Binding a patch of exposed loops is a problem of mixed chemistry: nonpolar side chains must be sheltered from water, while any charge or backbone group buried beside them needs a partner. The site on this DUF7053 domain-containing protein from Colletotrichum presents leucine, phenylalanine and methionine among lysine and arginine. All structures and outcomes here are predicted, and none rests on a binding measurement.

Target: MLDTSATLTQVTPIPASISREKALALVQDAEHHIRSDSDMKSFSPCDLQIPVKLPSDIHPTEATKAYMVTDSVPALFGHRDAVSYNEYTRTNDGIFVHTVAPMGVVLDTRWRVREAQDGGLEMIAVVEIRCSKLMVGMVKKTCAKNTKPFHERLLSGYGAYN

Starting binder: ETIEERIERALKFLQRLLEKLADRIEELEELMEDLDEDEDEEGEELEEEIDRLDARQAVFMAFKIELAYARQGGDKELAERVLDAMEKYFAR

Modelled complex:
């Protein structure tokens, strides 16, 4: 079912008021990511779908955690629940997220905290989208539109403590 | 004709329309890239056309997605609602 791929990159400056240790803790927290999504209705931990296949550049620091996440998304007649399967794999400088969403959409997202060229800290997210050619445009637009608000919530700590 | 056959025919129809629409949008985006820096009116006209096609694409995708969900869930009532909405949309 996967016919094509596209990649989106978002770099978000980390405010100087947030230490490297705090920024990394926010970025590495799987449930914090889930709770930071404004469309999320509910989630639950679930068993890994076997076999787990990690890209060769992903070096886990702990066991992968899996979640079923239910979002409320716009539909033709109001809203509809969309359920996705999400795997979170902590790495030394971030987290890798593998998402299987409805309609054959698969996302692989690499999150990292790193030093910017100006000496401050930044959060980088690289999203690889795999789906049908007809879906890729819509998925890219949706991801691009929603990324900044999500990143702001993530760095604010909203999902970890609210 | 069964509801399942109606759904299948509608999904194939939408698939063909979406493919043509994607091709047309790509063609217009290429024309915009070829414009000279002083062709602002032509650029605005192309952007307006692309916006109109994007809106149409969103409608066709909404029909396709809702029909796919109705088929997957066996929801004949939802399928009929979507098919009726499609008939009205395309009849105008």
């Amino acid at each position: 079912m996967l016919d094509t791929s596209a990649t989106l990159t978002q770099v978000t400056p980390i405010p100087a008021s947030i230490s490297r240790e705090k920024a990394l803790a926010l970025v590495q927290d799987a449930e914090h990511h889930i709770r930071s999504d404004s469309d999320m209705k509910s989630f639950s931990p679930c068993d890994l779908q076997i076999p787990v296949k990690l890209p060769s550049d992903i070096h886990p620091t702990e066991a992968t955690k899996a979640y079923m996440v239910t979002d409320s998304v716009p539909a033709l007649f109001g809203h509809r629940d969309a359920v996705s399967y999400n795997e979170y794999t902590r790495t030394n400088d971030g987290i890798f997220v593998h998402t299987v969403a409805p309609m054959g959409v698969v996302l692989d997202t690499r999150w990292r905290v790193r030093e910017a060229q100006d000496g401050g800290l930044e959060m980088i997210a690289v999203v690889e989208i795999r789906c049908s050619k007809l879906m890729v445009g819509m998925v890219k637009k949706t991801c691009a539109k929603n990324t900044k608000p999500f990143h702001e919530r993530l760095l604010s700590g909203y999902g970890a403590y609210n | 004709e069964t509801i399942e056959e109606r759904i299948e025919r509608a999904l194939k129809f939408l698939q063909r329309l979406l493919e043509k629409l994607a091709d047309r949008i790509e063609e217009l985006e290429e024309l915009m890239e070829d414009l000279d820096e002083d062709e602002d009116e032509e650029g605005e006209e192309l952007e307006e056309e692309i916006d109109r096609l994007d809106a149409r694409q969103a409608v066709f995708m909404a029909f396709k997605i809702e029909l796919a969900y109705a088929r997957q869930g066996g929801d004949k009532e939802l399928a009929e609602r979507v098919l009726d909405a499609m008939e009205k949309y395309f009849a105008r």

The binder, a three-helix miniprotein of 92 residues, is the first baseline. Every mutation is in the binder, and each round is compared with the baseline then standing.

## Round 1: Helices 2 and 3

I65V/L78N/V82T is expected to leave affinity about where it was. In the baseline, I65 grazes target M103 and M138, L78 rests on target F77, and V82 meets target L76. The variant cannot be placed reliably, so contacts do not explain the tie. The baseline stays.

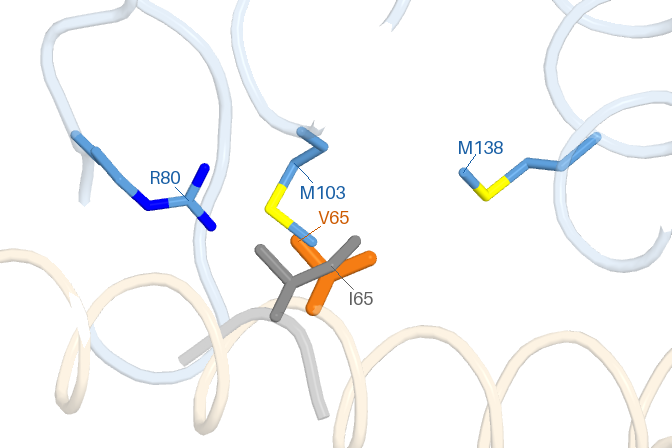
I65V near target R80, M103 and M138, with the old side chain gray, the new one orange and target residues blue. In every panel, a dashed line is a polar contact in that particular model; the text counts only contacts that most of the models share.

## Round 2: Around the methionines

Q15A/D54E/M61I/L78G is a predicted regression from the baseline. Q15 originally brushes target L134, D54 pairs with target K141, and M61 lies against target M135 and M138. The new pose is uncertain, though glycine at 78 necessarily removes the side chain covering target F77.

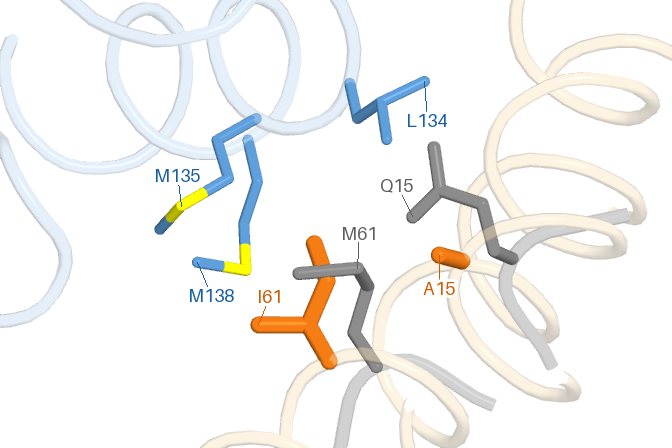
M61I and Q15A with target L134, M135 and M138.

## Round 3: Position 68

The A68Q mutant should, by prediction, bind about as well as the baseline. Alanine and glutamine both touch target M103, suggesting room for a longer, polar side chain but little reward. Alanine is kept.

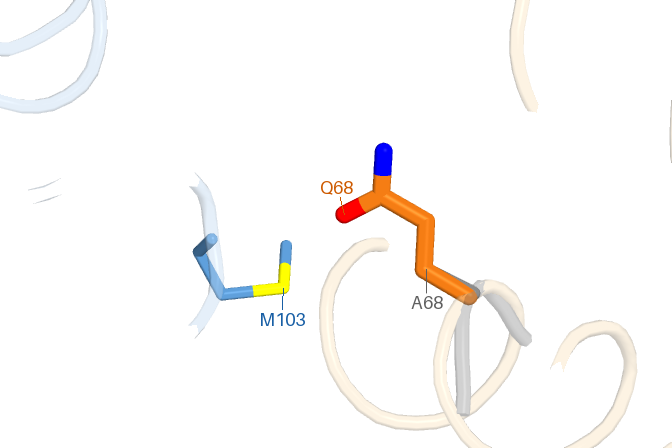
A68Q beside target M103.

## Round 4: Leucine at 66

E66L is expected to lower affinity. E66, in helix 2, lies against target A75 and L76, hydrogen-bonds to the L76 backbone and forms a salt bridge with target R80. Leucine's side chain can make neither polar interaction, which probably explains the loss, although the variant's pose is unresolved.

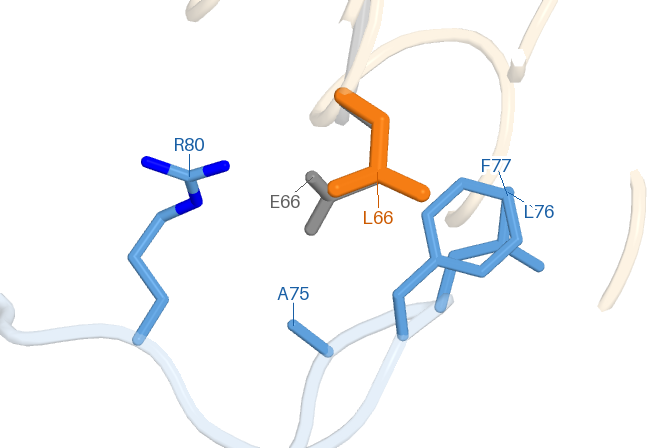
E66L laid onto the earlier pose, with target A75, L76, F77 and R80.

## Round 5: Across all three helices

For L18A/D54P/A68V/R81Y, the prediction is a step down, with no dependable pose. Alanine shortens the side chain that meets target L134, while proline removes the partner of target K141 and may disrupt helix 2. Positions 68 and 81, facing target M103 and F77, change too, so no single cause emerges.

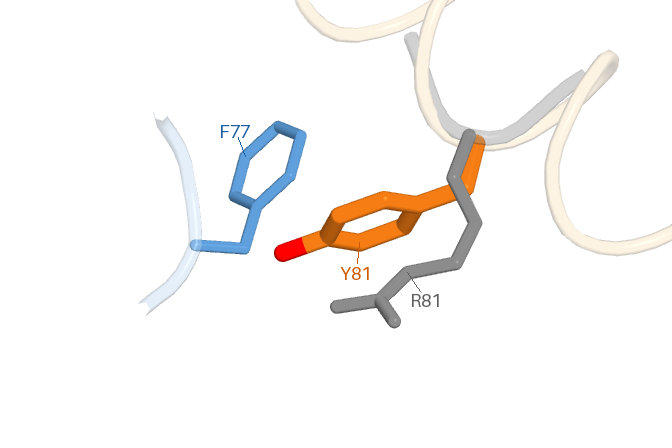
R81Y beside target F77.

## Round 6: Aspartate at 66

The E66D mutant is predicted to bind more avidly than the baseline, and replaces it. Aspartate preserves the packing, the hydrogen bond to target L76 and the salt bridge to target R80. Binder A62 now meets L76 and binder I65 meets R80, while binder V82 loses L76. The shorter acid may draw helix 2 closer.

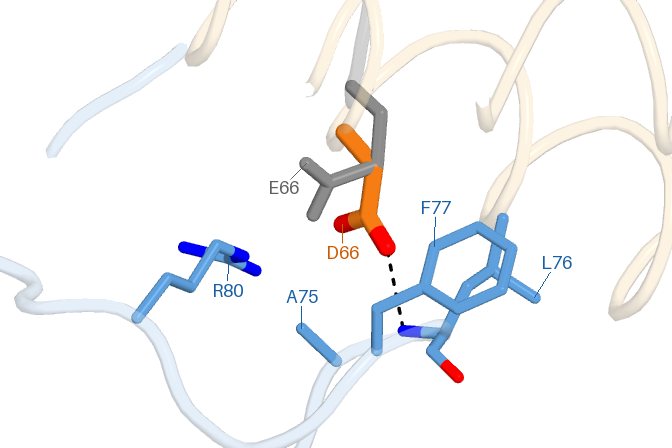
E66D with target A75, L76, F77 and R80.

## Round 7: Charge along helix 2

Q15G/M61D/D66W/Y69D is expected to lower affinity sharply. No trustworthy pose remains, but the chemistry suggests why: tryptophan displaces the acid that pairs with target R80, Y69 no longer offers R80 its ring, and a charge replaces the methionine facing target M135 and M138.

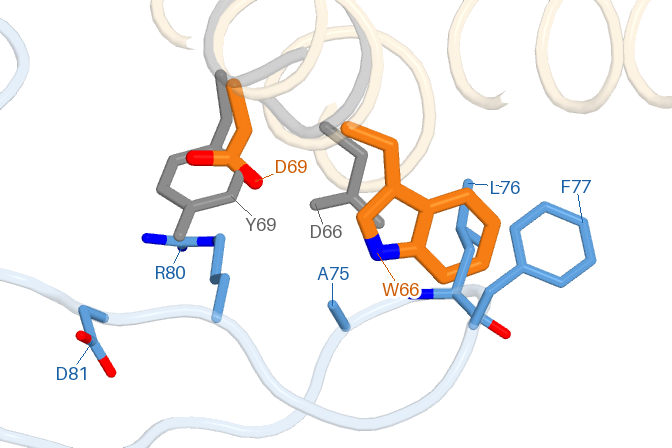
D66W and Y69D laid onto the earlier pose, with target A75, L76, F77, R80 and D81.

## Round 8: Positions 22, 43, 57 and 66

A22V/G43A/Q57N/D66E is a predicted improvement and becomes the baseline. Where A22 and Q57 only skim target L134, V22 nestles against target K133 and L134, and N57 hydrogen-bonds to the L134 backbone. Position 43 makes no lasting contact. E66 keeps both polar interactions, while the neighboring contact shifts of round 6 reverse. Since aspartate did better in isolation, the gain plausibly comes from around L134.

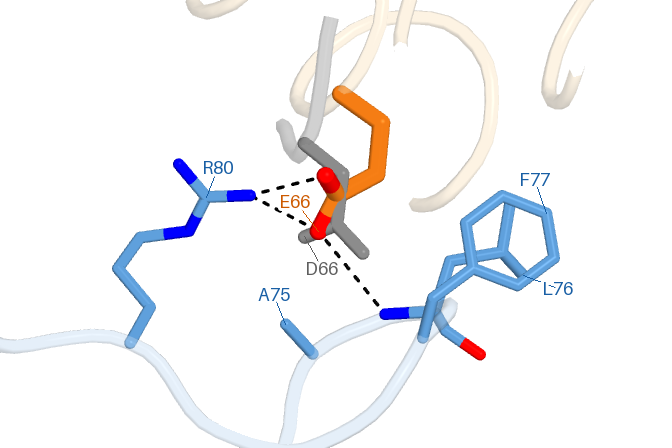
D66E with target A75, L76, F77 and R80.

## Round 9: Exchanging rings and chains

The M61F/Y69I/L78H mutant should bind less avidly, according to the model. Each replacement keeps its target partners: L134, M135 and M138 for position 61, R80 for 69, and F77 for 78. Binder E19 even gains contact with L134, so the contacts leave the decline unexplained.

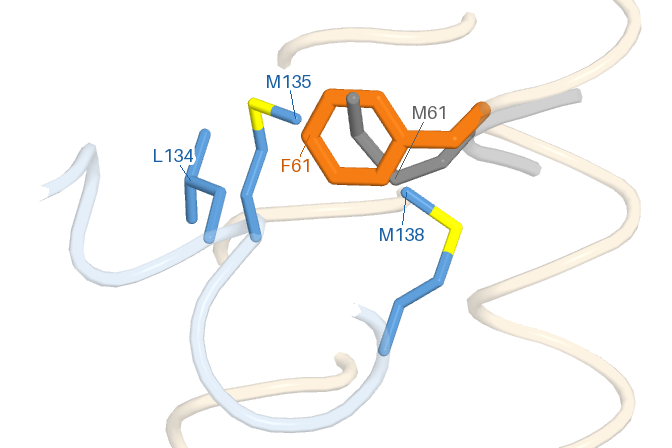
M61F against target L134, M135 and M138.

## Round 10: Position 81

R81F is expected to weaken binding. Like arginine, phenylalanine lies against target F77, but binder L78 loses that ring and binder V82 loses target L76, which binder A62 picks up. The rigid ring may unseat helix 3 where flexible arginine accommodates its neighbors.

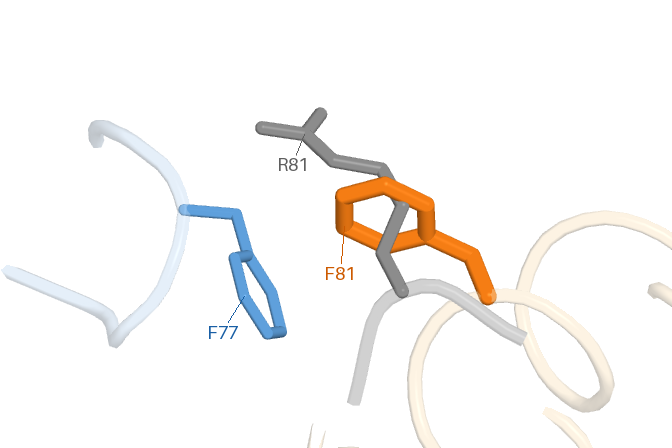
R81F beside target F77.

## Round 11: The C-terminal end

V82T/A85V/R92Q is computed to improve on the baseline and is carried forward. T82 retains valine's contact with target L76, and position 92 stays clear of the target. V85 settles onto target F77, which alanine hardly reaches. That added nonpolar cover is a likely, though not isolated, cause.

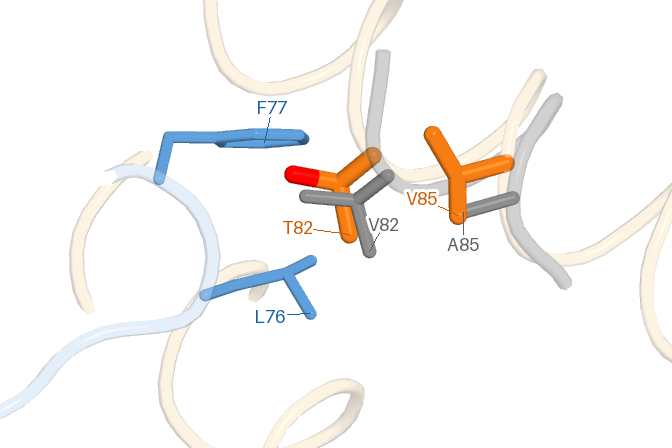
V82T and A85V with target L76 and F77.

## Round 12: Positions 1, 19, 62 and 82

The E1M/E19I/A62T/T82V mutant is predicted to bind more tightly and becomes the baseline. I19 and T62 turn glancing contacts with target L134 and L76, respectively, into real packing. V82 still meets L76, position 1 has no steady partner, and binder D23 gains a salt bridge to target K133. Fuller burial of both leucines may account for the gain.

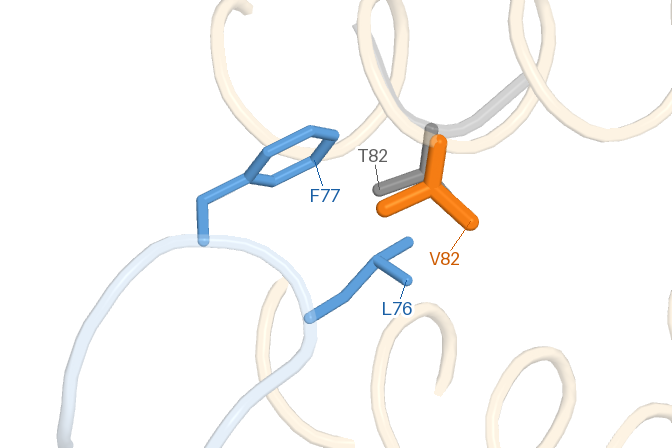
T82V with target L76 and F77.

## Round 13: Shorter side chains

V22A/E26D/D54S is expected to lower affinity. A22 keeps target K133 but loses target L134. D26 drops the salt bridge that E26 makes with K133, presumably for lack of reach, and S54 gives up a faint contact with target K141. Binder E66 gains target A75, apparently too little to compensate.

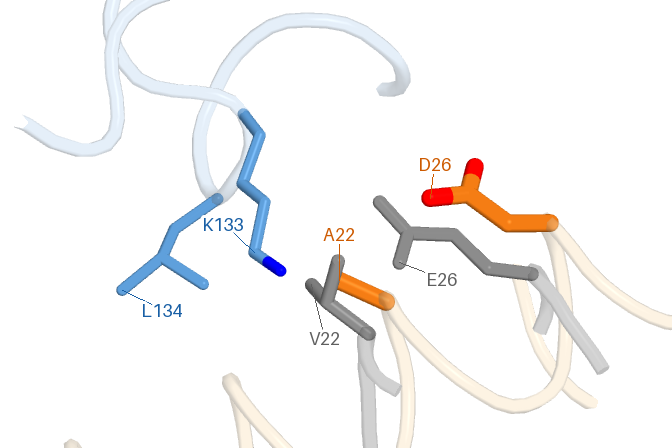
V22A and E26D beside target K133 and L134.

## Round 14: Acids and aliphatics

E26Q/E66L/L78V/V85R marks a steep predicted regression, and its placement is unreliable. The acids that pair with target K133 and R80 both disappear, while the nonpolar cover of target F77 is shortened at 78 and given a charge at 85. E66L, unfavorable alone, probably contributes.

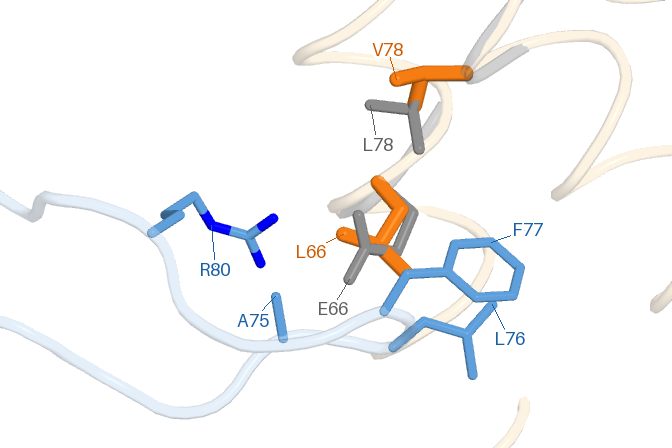
E66L and L78V laid onto the earlier pose, with target A75, L76, F77 and R80.

## Round 15: Two aromatics and an amide

The L18Y/I65N/R81W mutant should bind far less avidly, and the model cannot settle on its pose. In the baseline these positions meet target L134, M103 and F77, respectively. Large rings may crowd the first and last, while asparagine offers methionine little nonpolar surface.

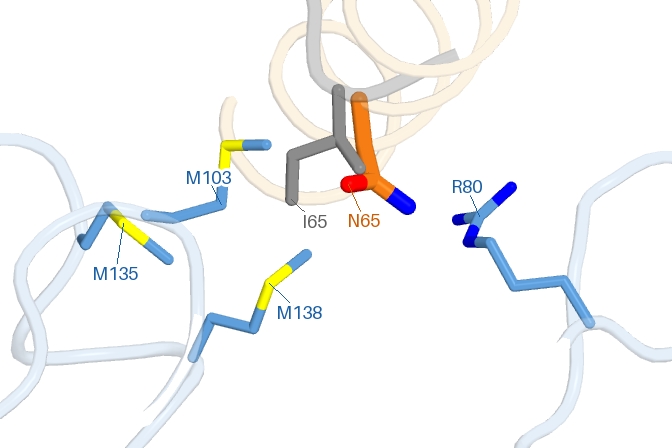
I65N laid onto the earlier pose, with target R80, M103, M135 and M138.

## Round 16: Helices 1 and 2

V22N/E26D/T62I/E66I is expected to reduce affinity greatly. With the pose in doubt, the causes are inferred: N22 puts an amide where valine covers target L134, D26 shortens the partner of target K133, I62 adds bulk beside target L76, and I66 removes the carboxylate serving L76 and target R80.

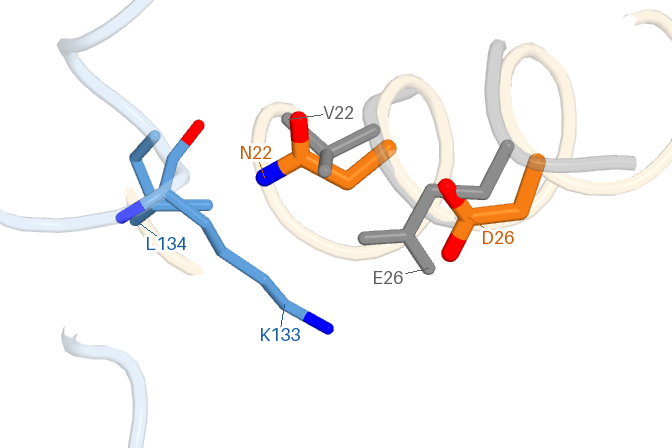
V22N and E26D laid onto the earlier pose, with target K133 and L134.

## What the target asks of a binder

The best design is the baseline from round 12, with a confidently modelled interface and predicted binding far better than the start.

Final binder: MTIEERIERALKFLQRLLIKLVDRIEELEELMEDLDEDEDEEAEELEEEIDRLDARNAVFMTFKIELAYARQGGDKELAERVLDVMEKYFAQ

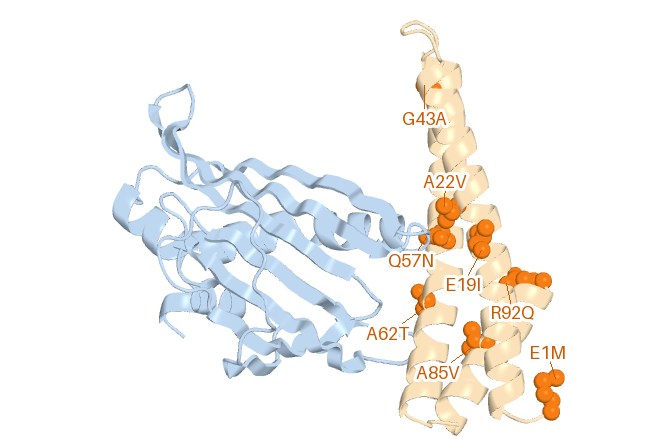
The whole final complex, target pale blue and binder pale orange, with side chains that differ from the start as orange spheres.

The predictions favor mostly aliphatic cover for the target's exposed nonpolar residues. Binder L18, I19, V22 and M61 surround target L134, with M61 also spanning target M135 and M138. Binder T62, F63 and V82 meet target L76; L78, V85 and the flexible R81 meet target F77; and I65 and A68 meet target M103.

They also favor polar partners at the edges: an acid at binder 66 for target R80 and the L76 backbone, Y69 alongside R80, N57 for the target L134 backbone, and D23 and E26 for target K133. Either acid serves at 66, and glutamine is tolerated at 68.

Most clearly, the predictions argue against a nonpolar residue at 66 or phenylalanine at 81. Less certainly, since these mutations come in groups, they discourage shortening 22 or 26 and introducing charge or bulky rings into the aliphatic contacts.